The target is a type II methyltransferase.

Target sequence: MTKLYNGDCRTIIKDIKPENCIVVTDPPFNVGYHYNSYSDNMAEADYYKMLDEVLSGQFVIIHYPESIYKLAIHKRQAPEKVVSWVYNSNTGKQHRDIAFFNIKPDFSKVRQPYKNPDDKRIAERIRGGAEGAKLYDWWEINQVKNVSKEKTEHPCQMPLEVMMNIIGILPEGYTILDPFMGSGTTGEACRLLERDFIGIELDRKYFKIAKNRIESLLF

Starting nanobody, numbered sequentially along its chain: QVQLVESGGGLVQAGGSLRLSCAASGLIFSDHHVGWFRQAPGKEREFVAAIYLLNVARYADSVKGRFTISRDNSKNTQYLQMNSLKPEDTAVYYCAAGSRSSSVALDTFDYWGQGTQVTVSS

In silico complex, binder last:
């Protein structure tokens, strides 16, 4: 089941009252809350109030570490687990964190190739039928580049591999809710992993991009 | 230089089986989405099967339950096992690979083999 909505996520969530969900999202970076602010504290406080309203219960947030710390301070709650996502960038911001709140992810649900298959101990595991190592809690995954075929017209498109890993380690039986779905990478990953998905995007142009992307999958 | 080479095509009776192979050089299949497409005369190329990230296999509805895609990373080779073949499966079958960071939408496969003919006689 896939349901896509164009509109304000707070309004839509109140209307549809989704049950049995895990929120998974890469929220906007202060775009809608900086209009007439003469103080970063005022705009920042409104931003984290909005995030607190949307991110409750079981959720996963992808953001810069400093922003995740500020959210945790606002909620007076630490995440259960944090994954480090690192990548090359020509800026001073070369990583983001993936924070799991009220969720215990199971890294054994995703396998990755052993890094040292010729090591005697590792070779014995492979001969015994092991399919690889547990997924690490740090990931080196390049960002989507402007010239790549994966790139859509969305300025902040998430790599598919990041979303596949996140969803792959989450508990089964929950609908994945992305209240800021952007270009729809979370929805694409949900289609691949056969997870129920609810996606919400305020911007009409980005909503059309996401809808087309999710609906044009070859399967 | 990337090269994908298909083999295993041929003529087979309806109800029979074939196994297609595709060996790669110049790229590593385990780092890519891998797949099979086919094209019958006068028709557009259509999706058959793919293995995406996390070893997720997906199939076109027309082949589900009859075809199985697999990959042997130690040999850098992918396979398509085709069972219960029908005359409508007659086509040129293409091996393909795409970047693992790509969307899984229609045009994400960058590398293509030359194709191998599969003909199913009634």

Every structure and binding outcome here is a computed prediction, and nothing has been measured.

## Candidate 1

Are serine 102 to histidine and serine 103 to lysine, in the nanobody's CDR3 loop, predicted to strengthen or weaken binding? They are predicted to weaken it, so the starting design remains the incumbent. Ser103 hydrogen-bonds to target Glu188, whereas the lysine loses that bond and sits near target Lys149, where like charges probably repel. Position 102 only grazes the target with either side chain.

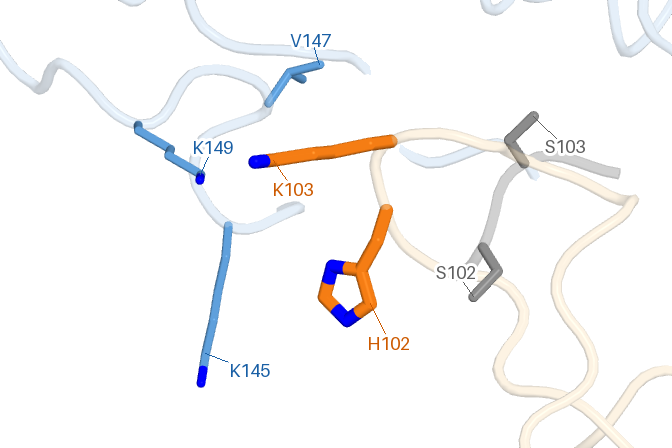
Serine 102 to histidine and serine 103 to lysine, overlaid near target Lys145, Val147 and Lys149, with old side chains gray, new ones orange and target residues blue. Each close-up shows one of several predicted models, with close polar atoms joined by dashes; only those that persist from model to model count as bonds in the text.

## Candidate 2

Do tyrosine 52 to aspartate and serine 102 to aspartate undermine what the incumbent does well? Yes, predicted binding falls sharply, and no reliable pose emerges. In CDR2, Tyr52 rests against target Leu192 and Phe219, a hydrophobic patch ill suited to a short, charged side chain. That is a plausible cause, though the substitution at 102 may contribute.

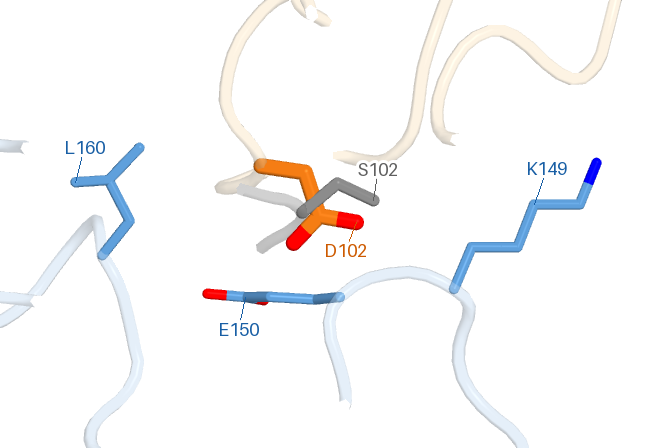
Serine 102 to aspartate, placed on the incumbent's pose near target Lys149, Glu150 and Leu160.

## Candidate 3

Should serine 101 to glutamate and aspartate 107 to glycine, both in CDR3, be avoided? Not necessarily; predicted binding is about level, and the incumbent stays. Ser101 skims target Glu150, while the glutamate's backbone hydrogen-bonds to target Ser148. Asp107 has no lasting contact and the glycine only brushes target Leu218, so there seems little to lose.

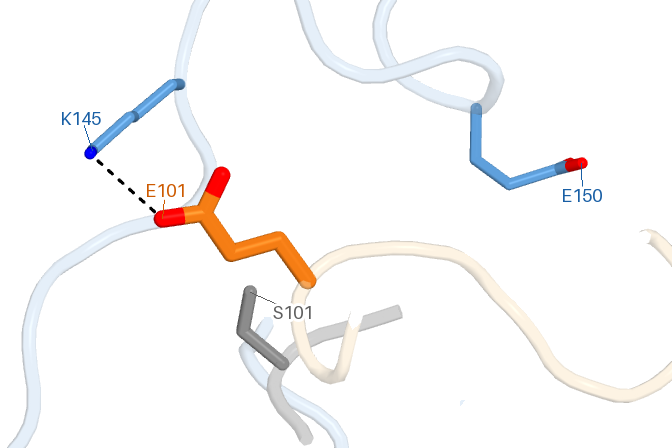
Serine 101 to glutamate, beside target Lys145 and Glu150.

## Candidate 4

Which way do serine 102 to tyrosine and valine 104 to alanine move predicted binding? Steeply down, leaving no dependable pose. Val104 in CDR3 nestles against target Glu188, Leu192, Leu217 and Phe219, and alanine offers less surface. Tyrosine adds a large ring where serine hardly touches the target. This pair alone cannot show which substitution is responsible.

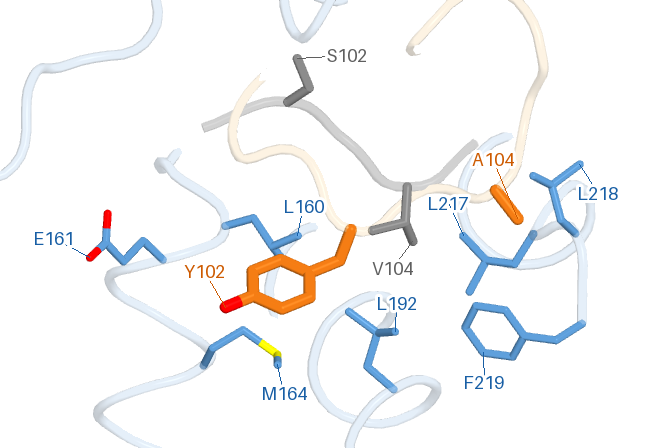
Serine 102 to tyrosine and valine 104 to alanine, placed on the incumbent's pose near target Leu160, Leu192, Leu217 and Phe219.

## Candidate 5

Do leucine 53 to valine and leucine 106 to phenylalanine erode the incumbent's predicted binding? No, the candidate keeps pace without displacing it. In CDR2, valine meets the same target helix residues as leucine: Leu160, Glu161 and Met164. In CDR3, Phe106 gives up leucine's contact with target Leu218 and just reaches target Ser216. Neither leucine appears essential.

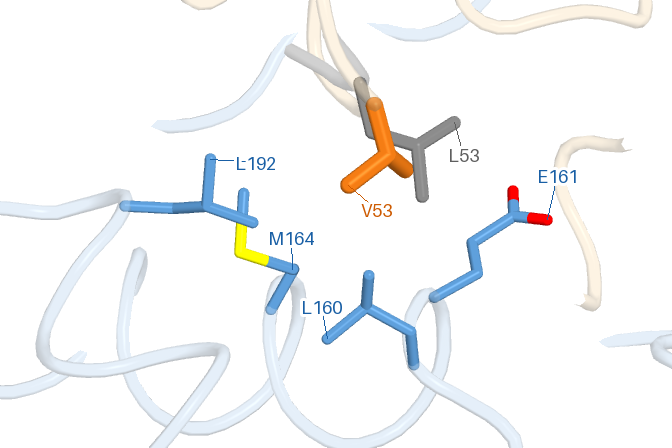
Leucine 53 to valine, beside target Leu160, Glu161 and Met164.

## Candidate 6

Should leucine 53 to histidine and valine 104 to alanine be avoided? No, they boost predicted binding, and this candidate becomes the incumbent. His53 leaves target Leu160, keeps Glu161 and Met164, and hydrogen-bonds to target Asn165, which leucine's side chain cannot do. Ala104 packs less extensively than valine but retains target Leu192 and a backbone hydrogen bond to target Glu188.

The pose also shifts: the nanobody's Arg100 engages target Glu161 and its Leu54 reaches target Leu193, while its framework Phe37 leaves target Leu218. Neither substitution can take sole credit, but alanine at 104 is evidently acceptable in this setting.

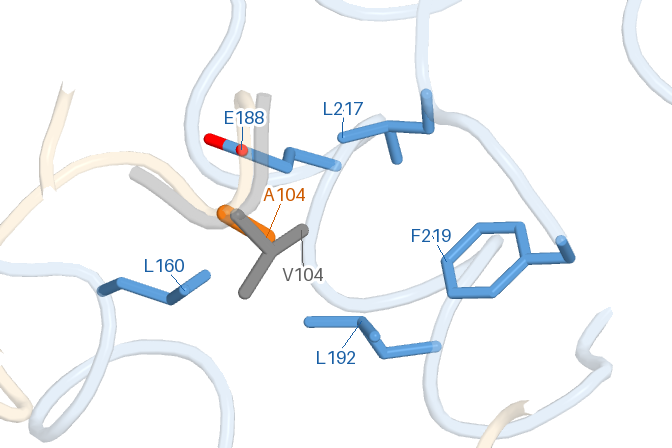
Valine 104 to alanine, among target Glu188, Leu192, Leu217 and Phe219.

## Candidate 7

Are arginine 100 to asparagine and serine 101 to phenylalanine expected to tighten or loosen binding? They are expected to loosen it. In CDR3, Arg100 forms a salt bridge and a backbone hydrogen bond with target Glu161, while the shorter, neutral asparagine holds no stable contact. Ser101 lies against target Pro159 and bonds to the backbone of target Leu160, but phenylalanine merely grazes target Val144. Losing hold of this stretch probably explains the decline.

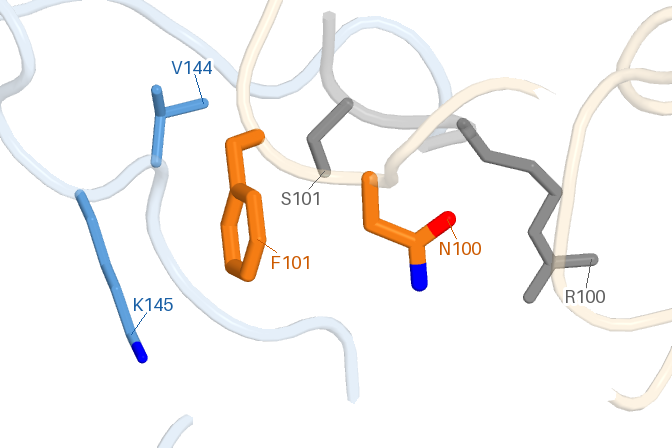
Arginine 100 to asparagine and serine 101 to phenylalanine, overlaid near target Val144 and Lys145.

## Candidate 8

Do arginine 100 to glycine and alanine 104 to phenylalanine undercut the incumbent? Yes, predicted binding is much weaker. Glycine forfeits arginine's hold on target Glu161. Phe104 abandons target Glu188 and Leu192 for Gln157, perhaps because its ring cannot fit where alanine sits. The pose moves, and the nanobody's Ser101 also loses target Pro159 and Leu160.

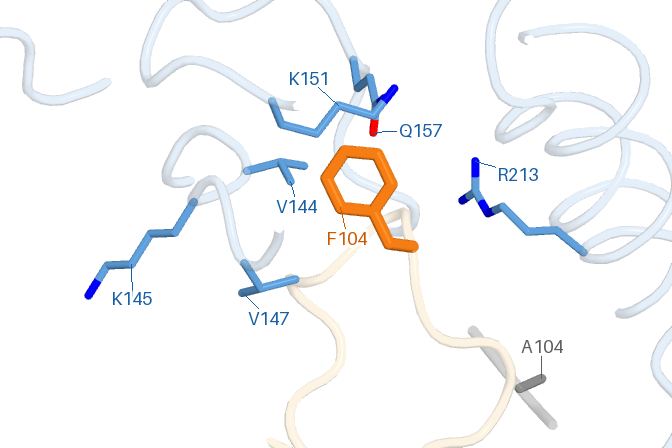
Alanine 104 to phenylalanine, overlaid near target Val144, Gln157 and Arg213.

## Candidate 9

Are leucine 54 to valine and alanine 104 to valine best avoided? As a pair, yes; predicted binding drops a long way. Leu54 in CDR2 covers the hydrophobic target residues Val110, Met164 and Leu193, whereas the shorter valine lies against target Arg111 instead. Val104 preserves alanine's contacts with target Glu188 and Leu192, making position 54 the likelier cause.

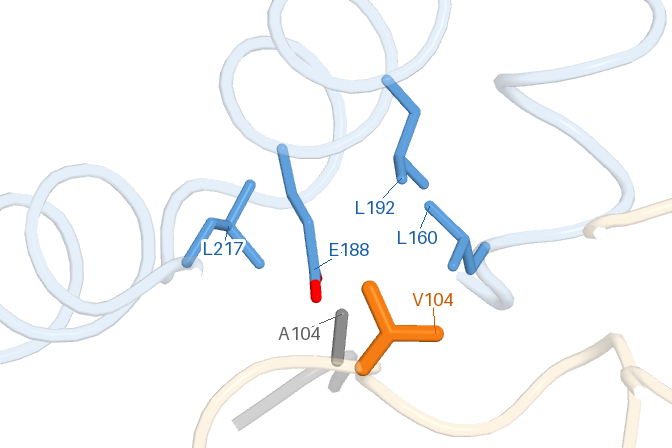
Alanine 104 to valine, among target Leu160, Glu188, Leu192 and Leu217.

## Candidate 10

Do histidine 53 to arginine and arginine 58 to tryptophan strengthen or weaken modelled binding? They weaken it greatly, and no trustworthy pose remains. Arg58 in CDR2 forms a salt bridge with target Glu194, hydrogen-bonds to the backbone of target Leu192 and leans on target Phe219. Tryptophan offers bulk without the charge. A long arginine at 53 may also fail to reproduce histidine's bond to target Asn165.

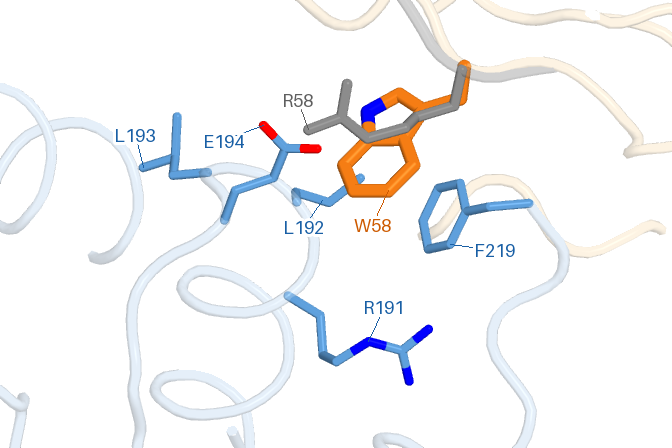
Arginine 58 to tryptophan, placed on the incumbent's pose near target Leu192, Glu194 and Phe219.

## Candidate 11

Do serine 101 to asparagine and alanine 104 to serine compromise the incumbent's predicted binding? No, the candidate holds level, though it is not carried forward. Asn101 trades target Pro159 and Leu160 for Asn142 and the backbone of Gln143, while Ser104 loses alanine's hold on target Glu188 and Leu192. Neighboring loop residues appear to compensate: Ser102 now bonds to the backbone of target Leu160, and Ser103 switches its hydrogen bond from target Glu188 to Gln157.

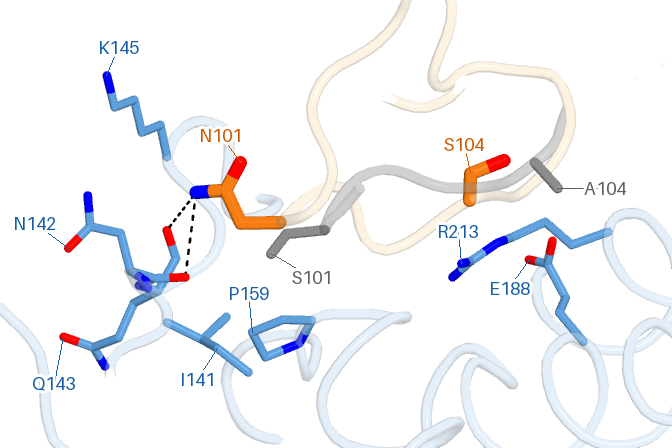
Serine 101 to asparagine and alanine 104 to serine, near target Asn142, Gln143, Pro159 and Glu188.

## Candidate 12

Should leucine 54 to threonine and serine 101 to asparagine be avoided? Together, yes; predicted binding plunges, with no credible pose. Asn101 is tolerated in the previous candidate, so suspicion falls on threonine. Short, branched and polar, it seems a poor substitute for leucine against target Val110, Met164 and Leu193.

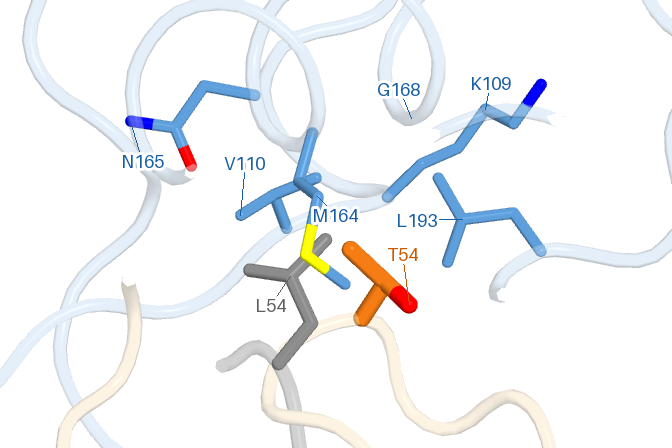
Leucine 54 to threonine, placed on the incumbent's pose near target Val110, Met164 and Leu193.

## Candidate 13

Are aspartate 31 to asparagine and leucine 106 to tryptophan predicted to help or hinder binding? They are predicted to help, making this candidate the incumbent. Position 31 in CDR1 has no persistent contact either way, so tryptophan is the likelier contributor. Where Leu106 touches target Leu218, the broad ring lies against target Glu150, Ile209 and Arg213, a surface whose hydrophobic and long charged side chains can suit an aromatic partner.

Nearby, the nanobody's Ser103 gains a hydrogen bond to target Arg213, and its Ala105 backbone gains one to target Glu188. Its Phe37 returns to target Leu218, although its Ala104 leaves target Leu192.

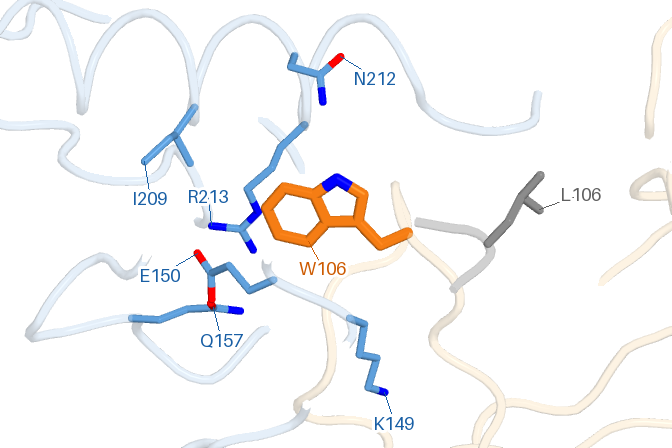
Leucine 106 to tryptophan, overlaid near target Glu150, Ile209 and Arg213.

## Candidate 14

Do leucine 54 to alanine and serine 103 to alanine undermine the incumbent? Yes, predicted binding suffers badly. Ala54 scarcely reaches target Val110 and loses Met164 and Leu193. Without serine's hydroxyl, Ala103 cannot keep the hydrogen bonds to target Glu188 and Arg213. Either loss could matter, and the first echoes the other shortened side chains at 54.

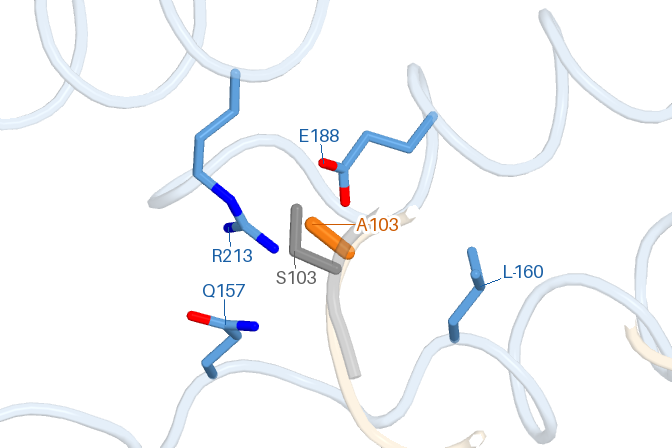
Serine 103 to alanine, near target Leu160, Glu188 and Arg213.

## Candidate 15

Is there reason to avoid serine 102 to glutamate and threonine 108 to glycine? Not necessarily; the predicted effect is neutral, and the incumbent stays. Like serine, Glu102 only brushes target Leu160, now skimming Val144 too, and CDR3 position 108 makes no sustained contact with either residue. The nanobody's Ala104 regains target Leu192, perhaps offsetting the contacts its Ala105 loses.

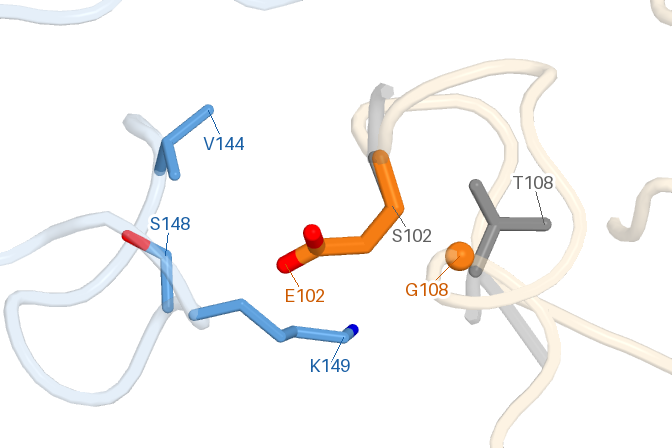
Serine 102 to glutamate and threonine 108 to glycine, near target Val144, Ser148 and Lys149.

## Candidate 16

Are arginine 58 to tyrosine and tryptophan 106 to lysine predicted to strengthen or weaken binding? They are predicted to weaken it severely, with no convincing pose. Tyrosine cannot supply the salt bridge to target Glu194. Lysine removes the ring lying on target Ile209 and may bring positive charge near target Arg213. Either could account for the fall.

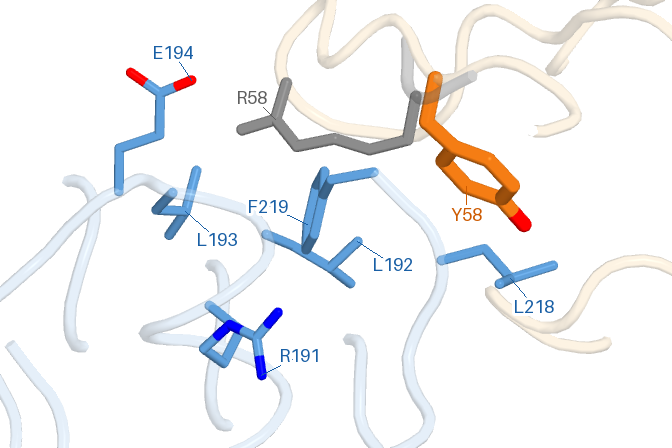
Arginine 58 to tyrosine, placed on the incumbent's pose near target Leu192, Glu194 and Phe219.

## What the predictions favor

The best design is candidate 13, which carries Asn31, His53, Ala104 and Trp106. It has a confidently modelled interface and is predicted to bind far better than the starting nanobody.

Final sequence: QVQLVESGGGLVQAGGSLRLSCAASGLIFSNHHVGWFRQAPGKEREFVAAIYHLNVARYADSVKGRFTISRDNSKNTQYLQMNSLKPEDTAVYYCAAGSRSSSAAWDTFDYWGQGTQVTVSS

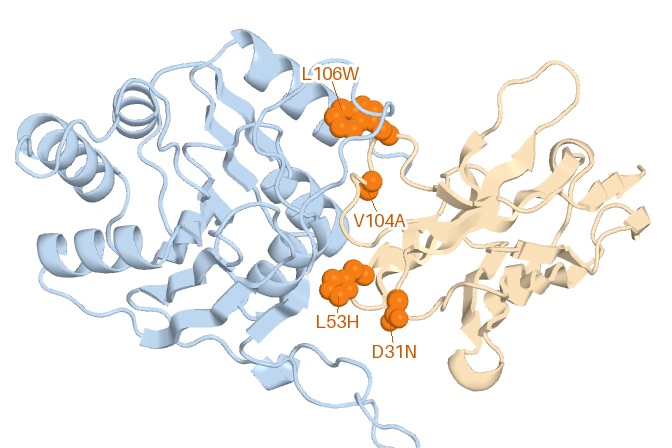
The final complex, with the target pale blue, the nanobody pale orange and side chains that differ from the start as orange spheres.

In CDR2, the predictions favor an aromatic at 52 against target Leu192 and Phe219, histidine at 53 bonding to target Asn165, leucine at 54 spanning target Val110, Met164 and Leu193, and arginine at 58 paired with target Glu194. The framework's Phe37 and Phe47 cover target Leu218.

In CDR3, they favor arginine at 100 for target Glu161, a small hydrogen-bonding side chain at 103 for target Glu188 and Arg213, a small residue at 104, and tryptophan at 106 against target Glu150, Ile209 and Arg213. The backbones of the nanobody's Ser101 and Ala105 add bonds to target Leu160 and Glu188 respectively, though these seem replaceable.

Because the substitutions come in pairs, each lesson about a single position is an inference. With that caution, the predictions argue against shortening Leu54, replacing Arg58 or Arg100, or introducing aspartate at 52, a bulky ring at 104, or lysine at 103 or 106.